The target is a DUF1491 family protein from Acetobacteraceae.

Target sequence: MTEARLKTGLWARALMRLVQGQGHGAMLLKKGDEDAGALLIVLTDRQNQLVVLRVAALGQGWERLPMDDASALDAYLERQKRYDPDLWILEFTVHDVAEPIETILPGRMA

Starting nanobody, numbered sequentially along the chain: QVQLVESGGGLVQAGGSLRLSCAASGFTVRDNATAWFRRAPGKEREFVAAISGGDDLIFYTDSVKGRFTISRDHAKNTVSLQMNSLRPEDTAVYYCATRTIESLRRYWGQGTRVTVSA

Here is the predicted structure of the unmutated complex.
């Protein structure tokens, strides 16, 4: 049996509420398709370090992509937006991007 | 040019209210997320509240829930923070911030000082 998975809008909002409950900031930077859009997360900290989280291959867990600076991040996100205009982009403001917050983020499965 | 200008800070007694305003130019508050942060004396800057572009999805830090309300005005291109039941620990410089999808740089206003006296 294939388990039901959350619509992306519900999943994105659940993730933001979870990290807010952990004491982190959360923002929705770009809304995508509510039903089936893909999801990217930008992590930033007090040192302005930048990391992108994306769903790992085969839909299990999160892949971490460190970004050298805002220009690298902008180029990456612009390419992803061009590839998939239905993309959701969230930002979490955490204490330290080296702490792997993705280990507590729920996957898409209900 | 992205600019954010805060106003509405001042001195208020505990239990009082203030309304902060953030005037945005160079981007629309309709389409881009806007957040409030604050820096209390001797502390690091912390997240206070955010409102999403497009969806009116709103987040608050726990210490201000039920007392602060974030809102936006599309016609004036402003984001406001209504602060009620103020406490001395709310004393801080309050900053409006955005990160537009186009540049992804964080833009900050200059801040507005809020002082809450006992």
């Amino acid at each position: 049996m294939t388990e039901a998975r959350l619509k992306t809008g519900l999943w994105a909002r659940a993730l933001m509420r979870l990290v807010q409950g952990q004491g982190h900031g959360a923002m929705l930077l770009k809304k995508g398709d509510e039903d089936a859009g893909a999801l990217l997360i930008v992590l930033t900290d007090r040192q302005n370090q930048l990391v992108v989280l994306r769903v790992a291959a085969l839909g299990q867990g999160w892949e971490r992509l460190p970004m050298d600076d805002a220009s690298a991040l902008d180029a990456y996100l612009e390419r992803q937006k061009r590839y998939d205009p239905d993309l959701w982009i969230l930002e979490f403001t955490v204490h330290d991007v080296a702490e792997p917050i993705e280990t507590i983020l729920p996957g898409r499965m209900a | 040019q992205v600019q954010l200008v805060e106003s509405g800070g001042g001195l208020v007694q505990a239990g009082g209210s203030l309304r902060l305003s953030c005037a945005a130019s160079g981007f629309t508050v309709r389409d881009n997320a806007t957040a409030w942060f604050r820096r209390a004396p001797g502390k690091e800057r912390e997240f206070v509240a955010a409102i999403s572009g497009g969806d009116d999805l709103i987040f608050y830090t726990d210490s201000v829930k039920g007392r602060f309300t974030i809102s936006r005005d599309h016609a004036k291109n402003t984001v406001s923070l209504q602060m009620n039941s103020l406490r001395p620990e709310d004393t801080a410089v309050y900053y409006c911030a955005t990160r537009t999808i186009e540049s992804l740089r964080r833009y900050w206003g200059q801040g507005t000082r809020v002082t809450v006296s006992a």

Every structure and effect described here is a model's prediction, and none has been verified by measurement.

When F59→L and S103→L are introduced into the starting nanobody, predicted binding is greatly weakened. The binder's F59, in CDR2, lies against the target's M16 and Q20, while S103, in CDR3, has no consistent partner. The mutant cannot be placed reliably on the target. Losing the aromatic ring may be to blame, though either edit could be responsible, and the starting design remains the current lead.

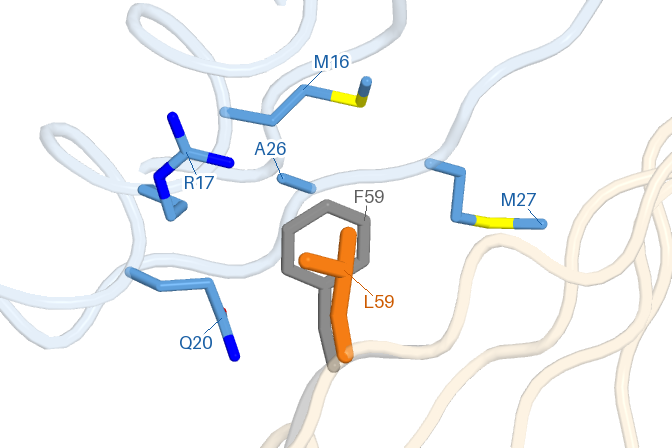
F59→L with target M16, R17, Q20, A26 and M27, showing the old side chain in gray, the new one in orange and target residues in blue. Throughout, dashed lines are the polar contacts of just the one model drawn; only those that persist from model to model count as bonds in the text.

If S52→G and S103→G are introduced, binding is predicted to improve. In CDR2, position 52 goes from resting on the target's L28 to just grazing it, while its neighbor G53 gains a backbone-to-backbone hydrogen bond with that residue. The binder's D55 and A33 also settle against target L28 and L29, respectively, and G103 skims target D74 and E78. Glycine may let CDR2 fit the target strand more closely, but the two effects aren't separated. Both edits carry forward.

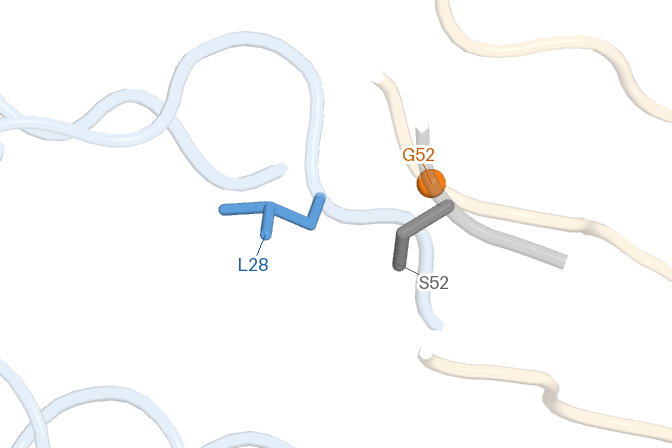
S52→G beside target L28.

As a result of E102→S and R106→Y, both in CDR3, much of the predicted affinity is lost. In the current lead, R106 forms a salt bridge with the target's E91, and the backbone of E102 hydrogen-bonds to target K81. The mutant has no dependable binding arrangement. Serine still offers a backbone, whereas tyrosine offers no positive charge, making the salt bridge the likelier casualty. Neither edit stays.

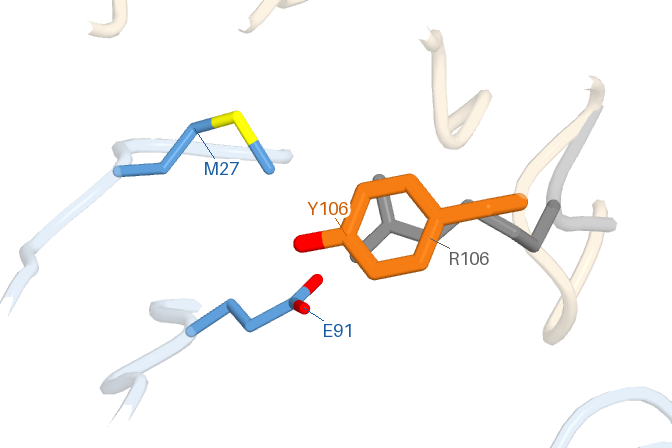
R106→Y, overlaid on the earlier design's pose, with target M27 and E91.

If we introduce T34→V and I101→M, the model gives looser binding. Position 34, in CDR1, only brushes the target's M27 either way. In CDR3, methionine keeps isoleucine's contact with target K30 and its backbone hydrogen bond to K81, and adds packing against L29 and K81. Meanwhile, the binder's A33 loses target L29, so the longer side chain may gain contacts at another loop's expense. The current lead stands.

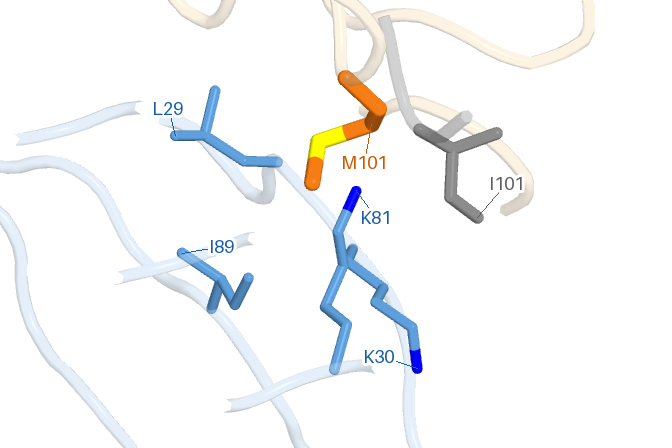
I101→M among target L29, K30, K81 and I89.

When D55→E, I101→L and L104→G go into the current lead, predicted binding improves. E55, in CDR2, preserves salt bridges to the target's R13 and K31, though it leaves L28 and sits near the like-charged E34. The binder's L101 keeps isoleucine's contacts, and F59 picks up target R17. In CDR3, G104 gives up packing against target L77, K81 and I89 for glancing contacts along a helix. This mixed exchange doesn't clearly explain the gain, but all three edits are kept.

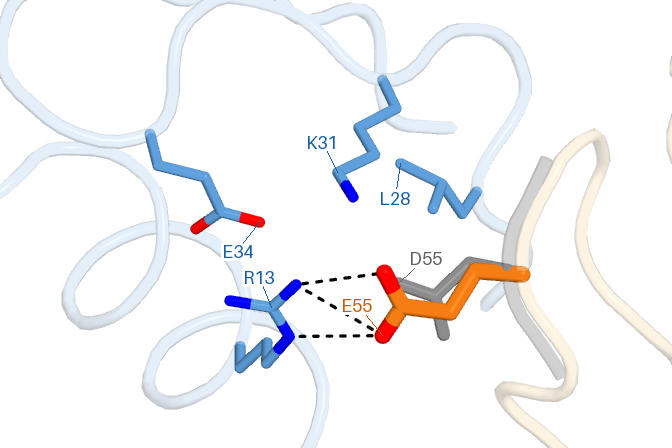
D55→E with target R13, L28, K31 and E34.

If G53→L is introduced, binding is expected to weaken sharply. The binder's G53 makes the backbone hydrogen bond to target L28, and with leucine there, the model finds no convincing complex. Two backbones this close probably leave too little room for a bulky, branched side chain. The edit is dropped.

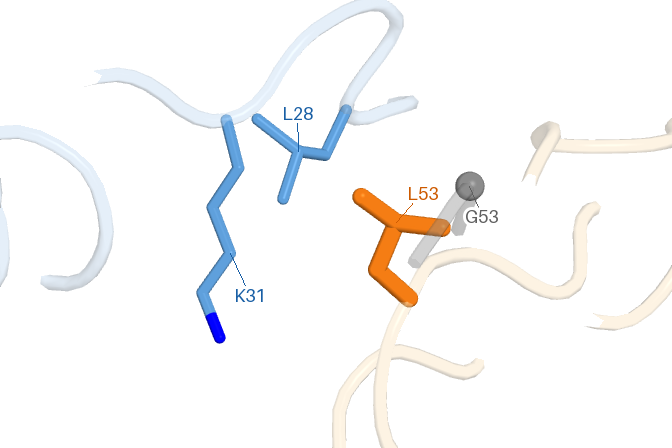
G53→L near target L28 and K31.

As a result of G52→A, computed affinity falls steeply. The binder's G52 makes only faint contact with target L28, yet adding a methyl group leaves the docking uncertain. Glycine may allow a loop shape that alanine disfavors. Size alone is an incomplete explanation, since the starting design accommodates serine here. G52 stays.

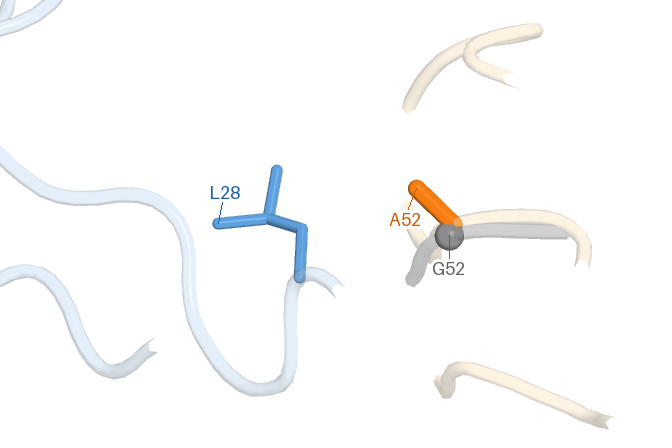
G52→A next to target L28.

If we introduce L101→D, G104→A and R106→L, we see far looser binding in the prediction. In the current lead, L101 leans on the target's K30, G104 skims the helix from A70 to L77, and R106 pairs with target E91. The mutant has no reliable placement. Putting a charge at a packing position and removing one from a salt bridge could both be costly, and the alanine may contribute too. All three edits are discarded.

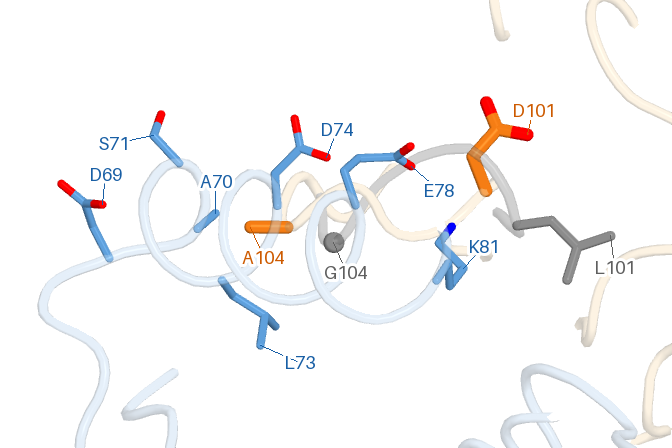
L101→D and G104→A, overlaid on the earlier design's pose, with target D69, A70, S71, L73, D74, E78 and K81.

When F59→N and G103→L are introduced, modelled binding is weakened. The binder's F59 spans target M16, R17, Q20 and A26, whereas the smaller, polar asparagine reaches only Q20. Backbone hydrogen bonds from binder positions 103 and 101 to target E78 and K81 also disappear. A new salt bridge from framework E44 to target R46, plus packing of L101 against target L29, apparently cannot compensate. The current lead is unchanged.

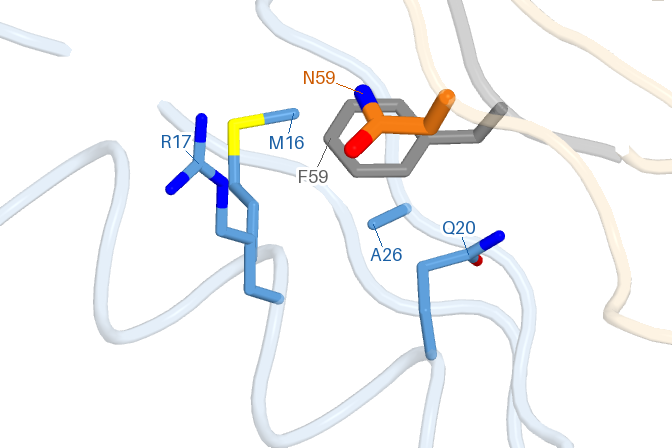
F59→N with target M16, R17, Q20 and A26.

If G53→A and G103→D are introduced, binding is predicted to improve. A53 retains the backbone hydrogen bond to target L28 and adds packing against L29, suggesting that a methyl fits where leucine does not. D103 lightly touches target A70 and D74. As in the previous mutant, the hydrogen bonds from 103 and 101 go, E44 pairs with target R46, and L101 reaches target L29, now along with I89. The extra nonpolar packing plausibly helps, though neither edit can take sole credit. This mutant becomes the current lead.

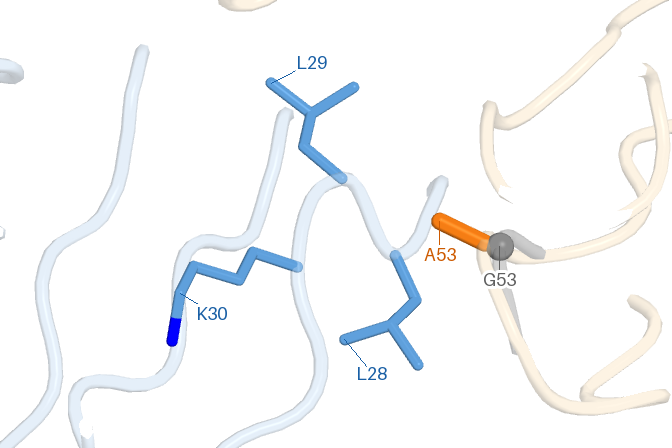
G53→A alongside target L28, L29 and K30.

As a result of G52→A in this new background, predicted affinity again drops a long way. This time there is a complex to inspect. A52 presses against target L28, the binder's A35 gains target M27, and R106 hydrogen-bonds to target T93. However, the binder's A50, A53 and L57 lose their packing against target M27, L29 and M16, respectively. The methyl seems to unsettle much of CDR2, and glycine is retained.

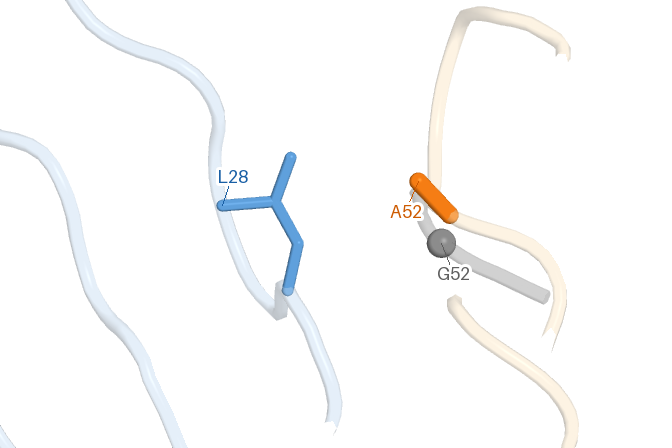
G52→A with target L28.

If we introduce T34→M and R106→K, we see roughly steady binding in the model. Lysine preserves the salt bridge to target E91, suggesting that positive charge matters more here than arginine's particular shape. Position 34 loses its faint touch on target M27, and the binder's F59 loses target A26, with little net effect. Neither edit is adopted.

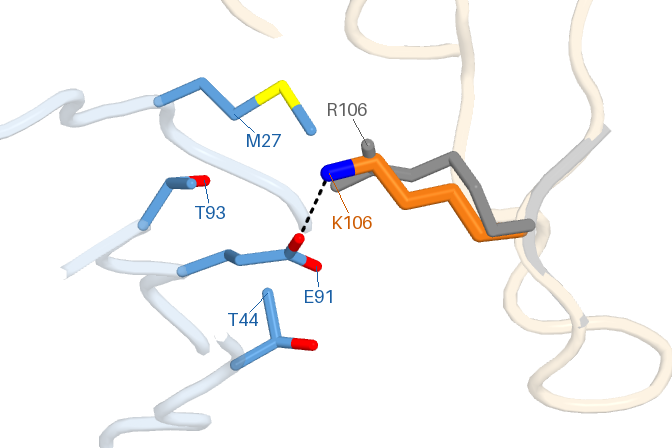
R106→K with target M27, T44, E91 and T93.

When A53→D and R105→W enter the current lead, predicted binding is severely weakened. A53 sits snugly against target L28 and L29, while R105, in CDR3, just reaches target A70. The model cannot settle on a position for the mutant. Aspartate may be too large or too polar for the space by the strand, though tryptophan's bulk could also interfere. Both edits are left behind.

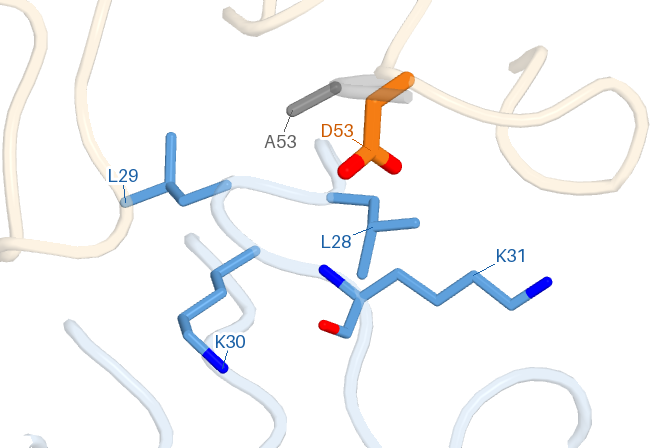
A53→D, overlaid on the earlier design's pose, with target L28, L29, K30 and K31.

If E55→W, F59→Y and G104→I are introduced, binding is expected to weaken greatly. The edits remove the charge that pairs with target R13 and K31, add a hydroxyl to the ring lying against target M16 and Q20, and put bulk beside the target's A70, L73 and D74. No trustworthy complex emerges. The lost salt bridges are a reasonable suspect, but the causes can't be separated. The current lead holds.

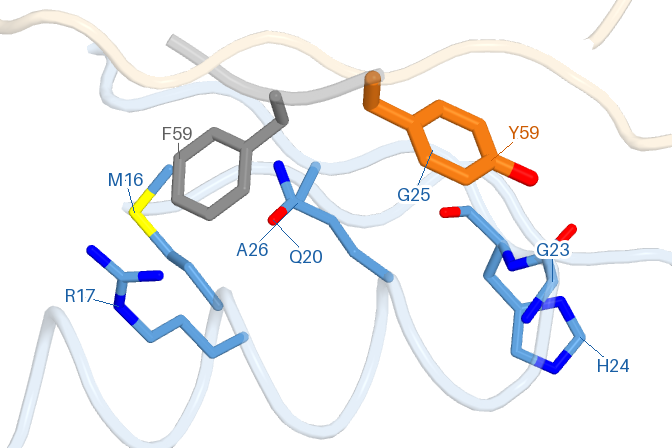
F59→Y with target M16, R17, Q20, G23, H24, G25 and A26.

As a result of I58→A, affinity is gained in the prediction. Neither side chain at this CDR2 position makes lasting contact with the target, and the only contact change is that neighboring L57 lets go of target L28. The contacts don't explain the improvement, which might come from a shift in how the loop sits. The edit is kept.

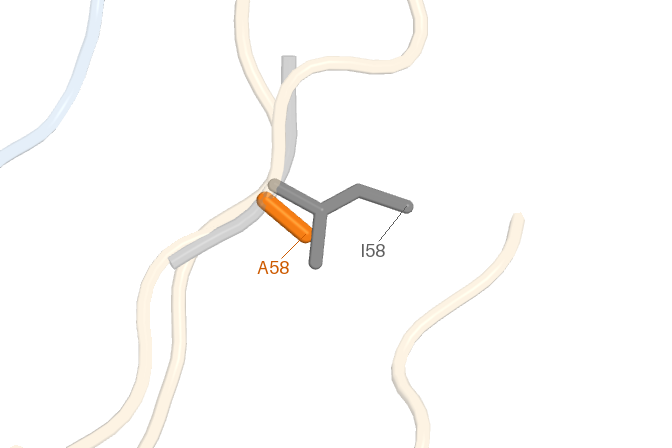
I58→A, with no target residue close enough to be drawn.

If we introduce G52→I and F59→I, the model predicts much looser binding. A branched side chain replaces the glycine beside target L28, and another replaces the flat ring covering target M16, R17, Q20 and A26. The mutant cannot be docked with confidence. Since even alanine is poorly tolerated at 52, that edit may be enough, although losing the ring could add to the damage. Neither carries forward.

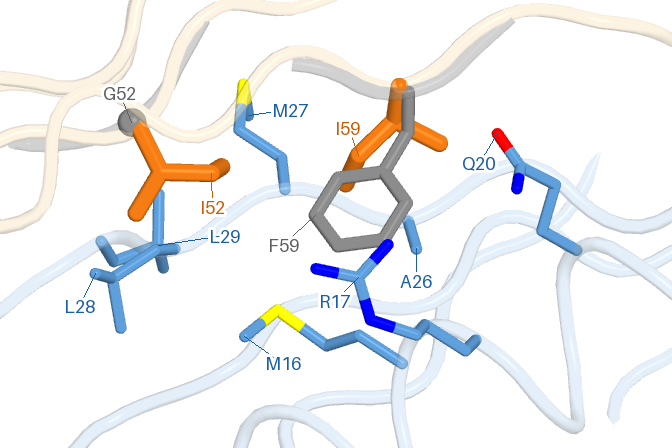
F59→I and G52→I, overlaid on the earlier design's pose, with target M16, R17, Q20, A26, M27, L28 and L29.

The best design overall carries S52→G, G53→A, D55→E, I58→A, I101→L, S103→D and L104→G. Its interface is modelled with confidence, and it is predicted to bind far better than the starting nanobody.

Final sequence: QVQLVESGGGLVQAGGSLRLSCAASGFTVRDNATAWFRRAPGKEREFVAAIGAGEDLAFYTDSVKGRFTISRDHAKNTVSLQMNSLRPEDTAVYYCATRTLEDGRRYWGQGTRVTVSA

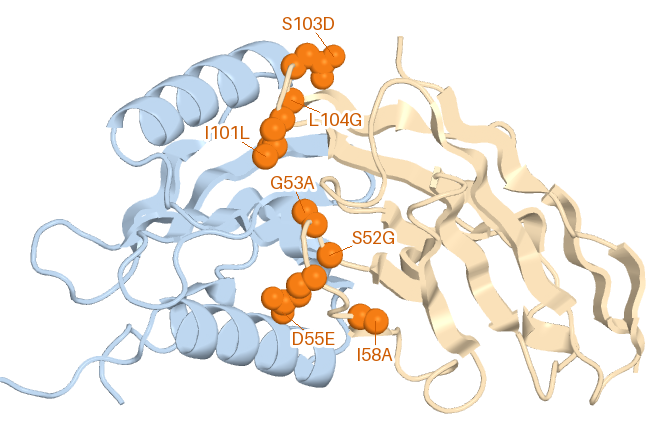
The final complex, with the target in pale blue, the binder in pale orange and side chains that differ from the start as orange spheres.

Against this target, the predictions favor a CDR2 that fits closely along the strand from M27 to L29. That means glycine at binder position 52 and a small residue at 53, where alanine combines a backbone hydrogen bond to target L28 with packing against L29. The binder's A33, A50 and L101 add nonpolar contacts along the same strand.

Around that core, the favored designs match the target's charges, with an acidic residue at 55 for target R13 and K31, and R99 plus arginine or lysine at 106 for target E91. They also keep L57 and F59 against the target helix bearing M16. Alanine at 58 helps without touching the target, while D103 and G104 appear only in gains shared with other edits.

The clearest things to avoid, by these predictions, are alanine at binder position 52 and leucine-sized bulk at 53. Every mutant that replaces F59 or removes the charge at 55 or 106 also fares worse, though always with other edits present, so the safer choice is to keep that ring and both charges.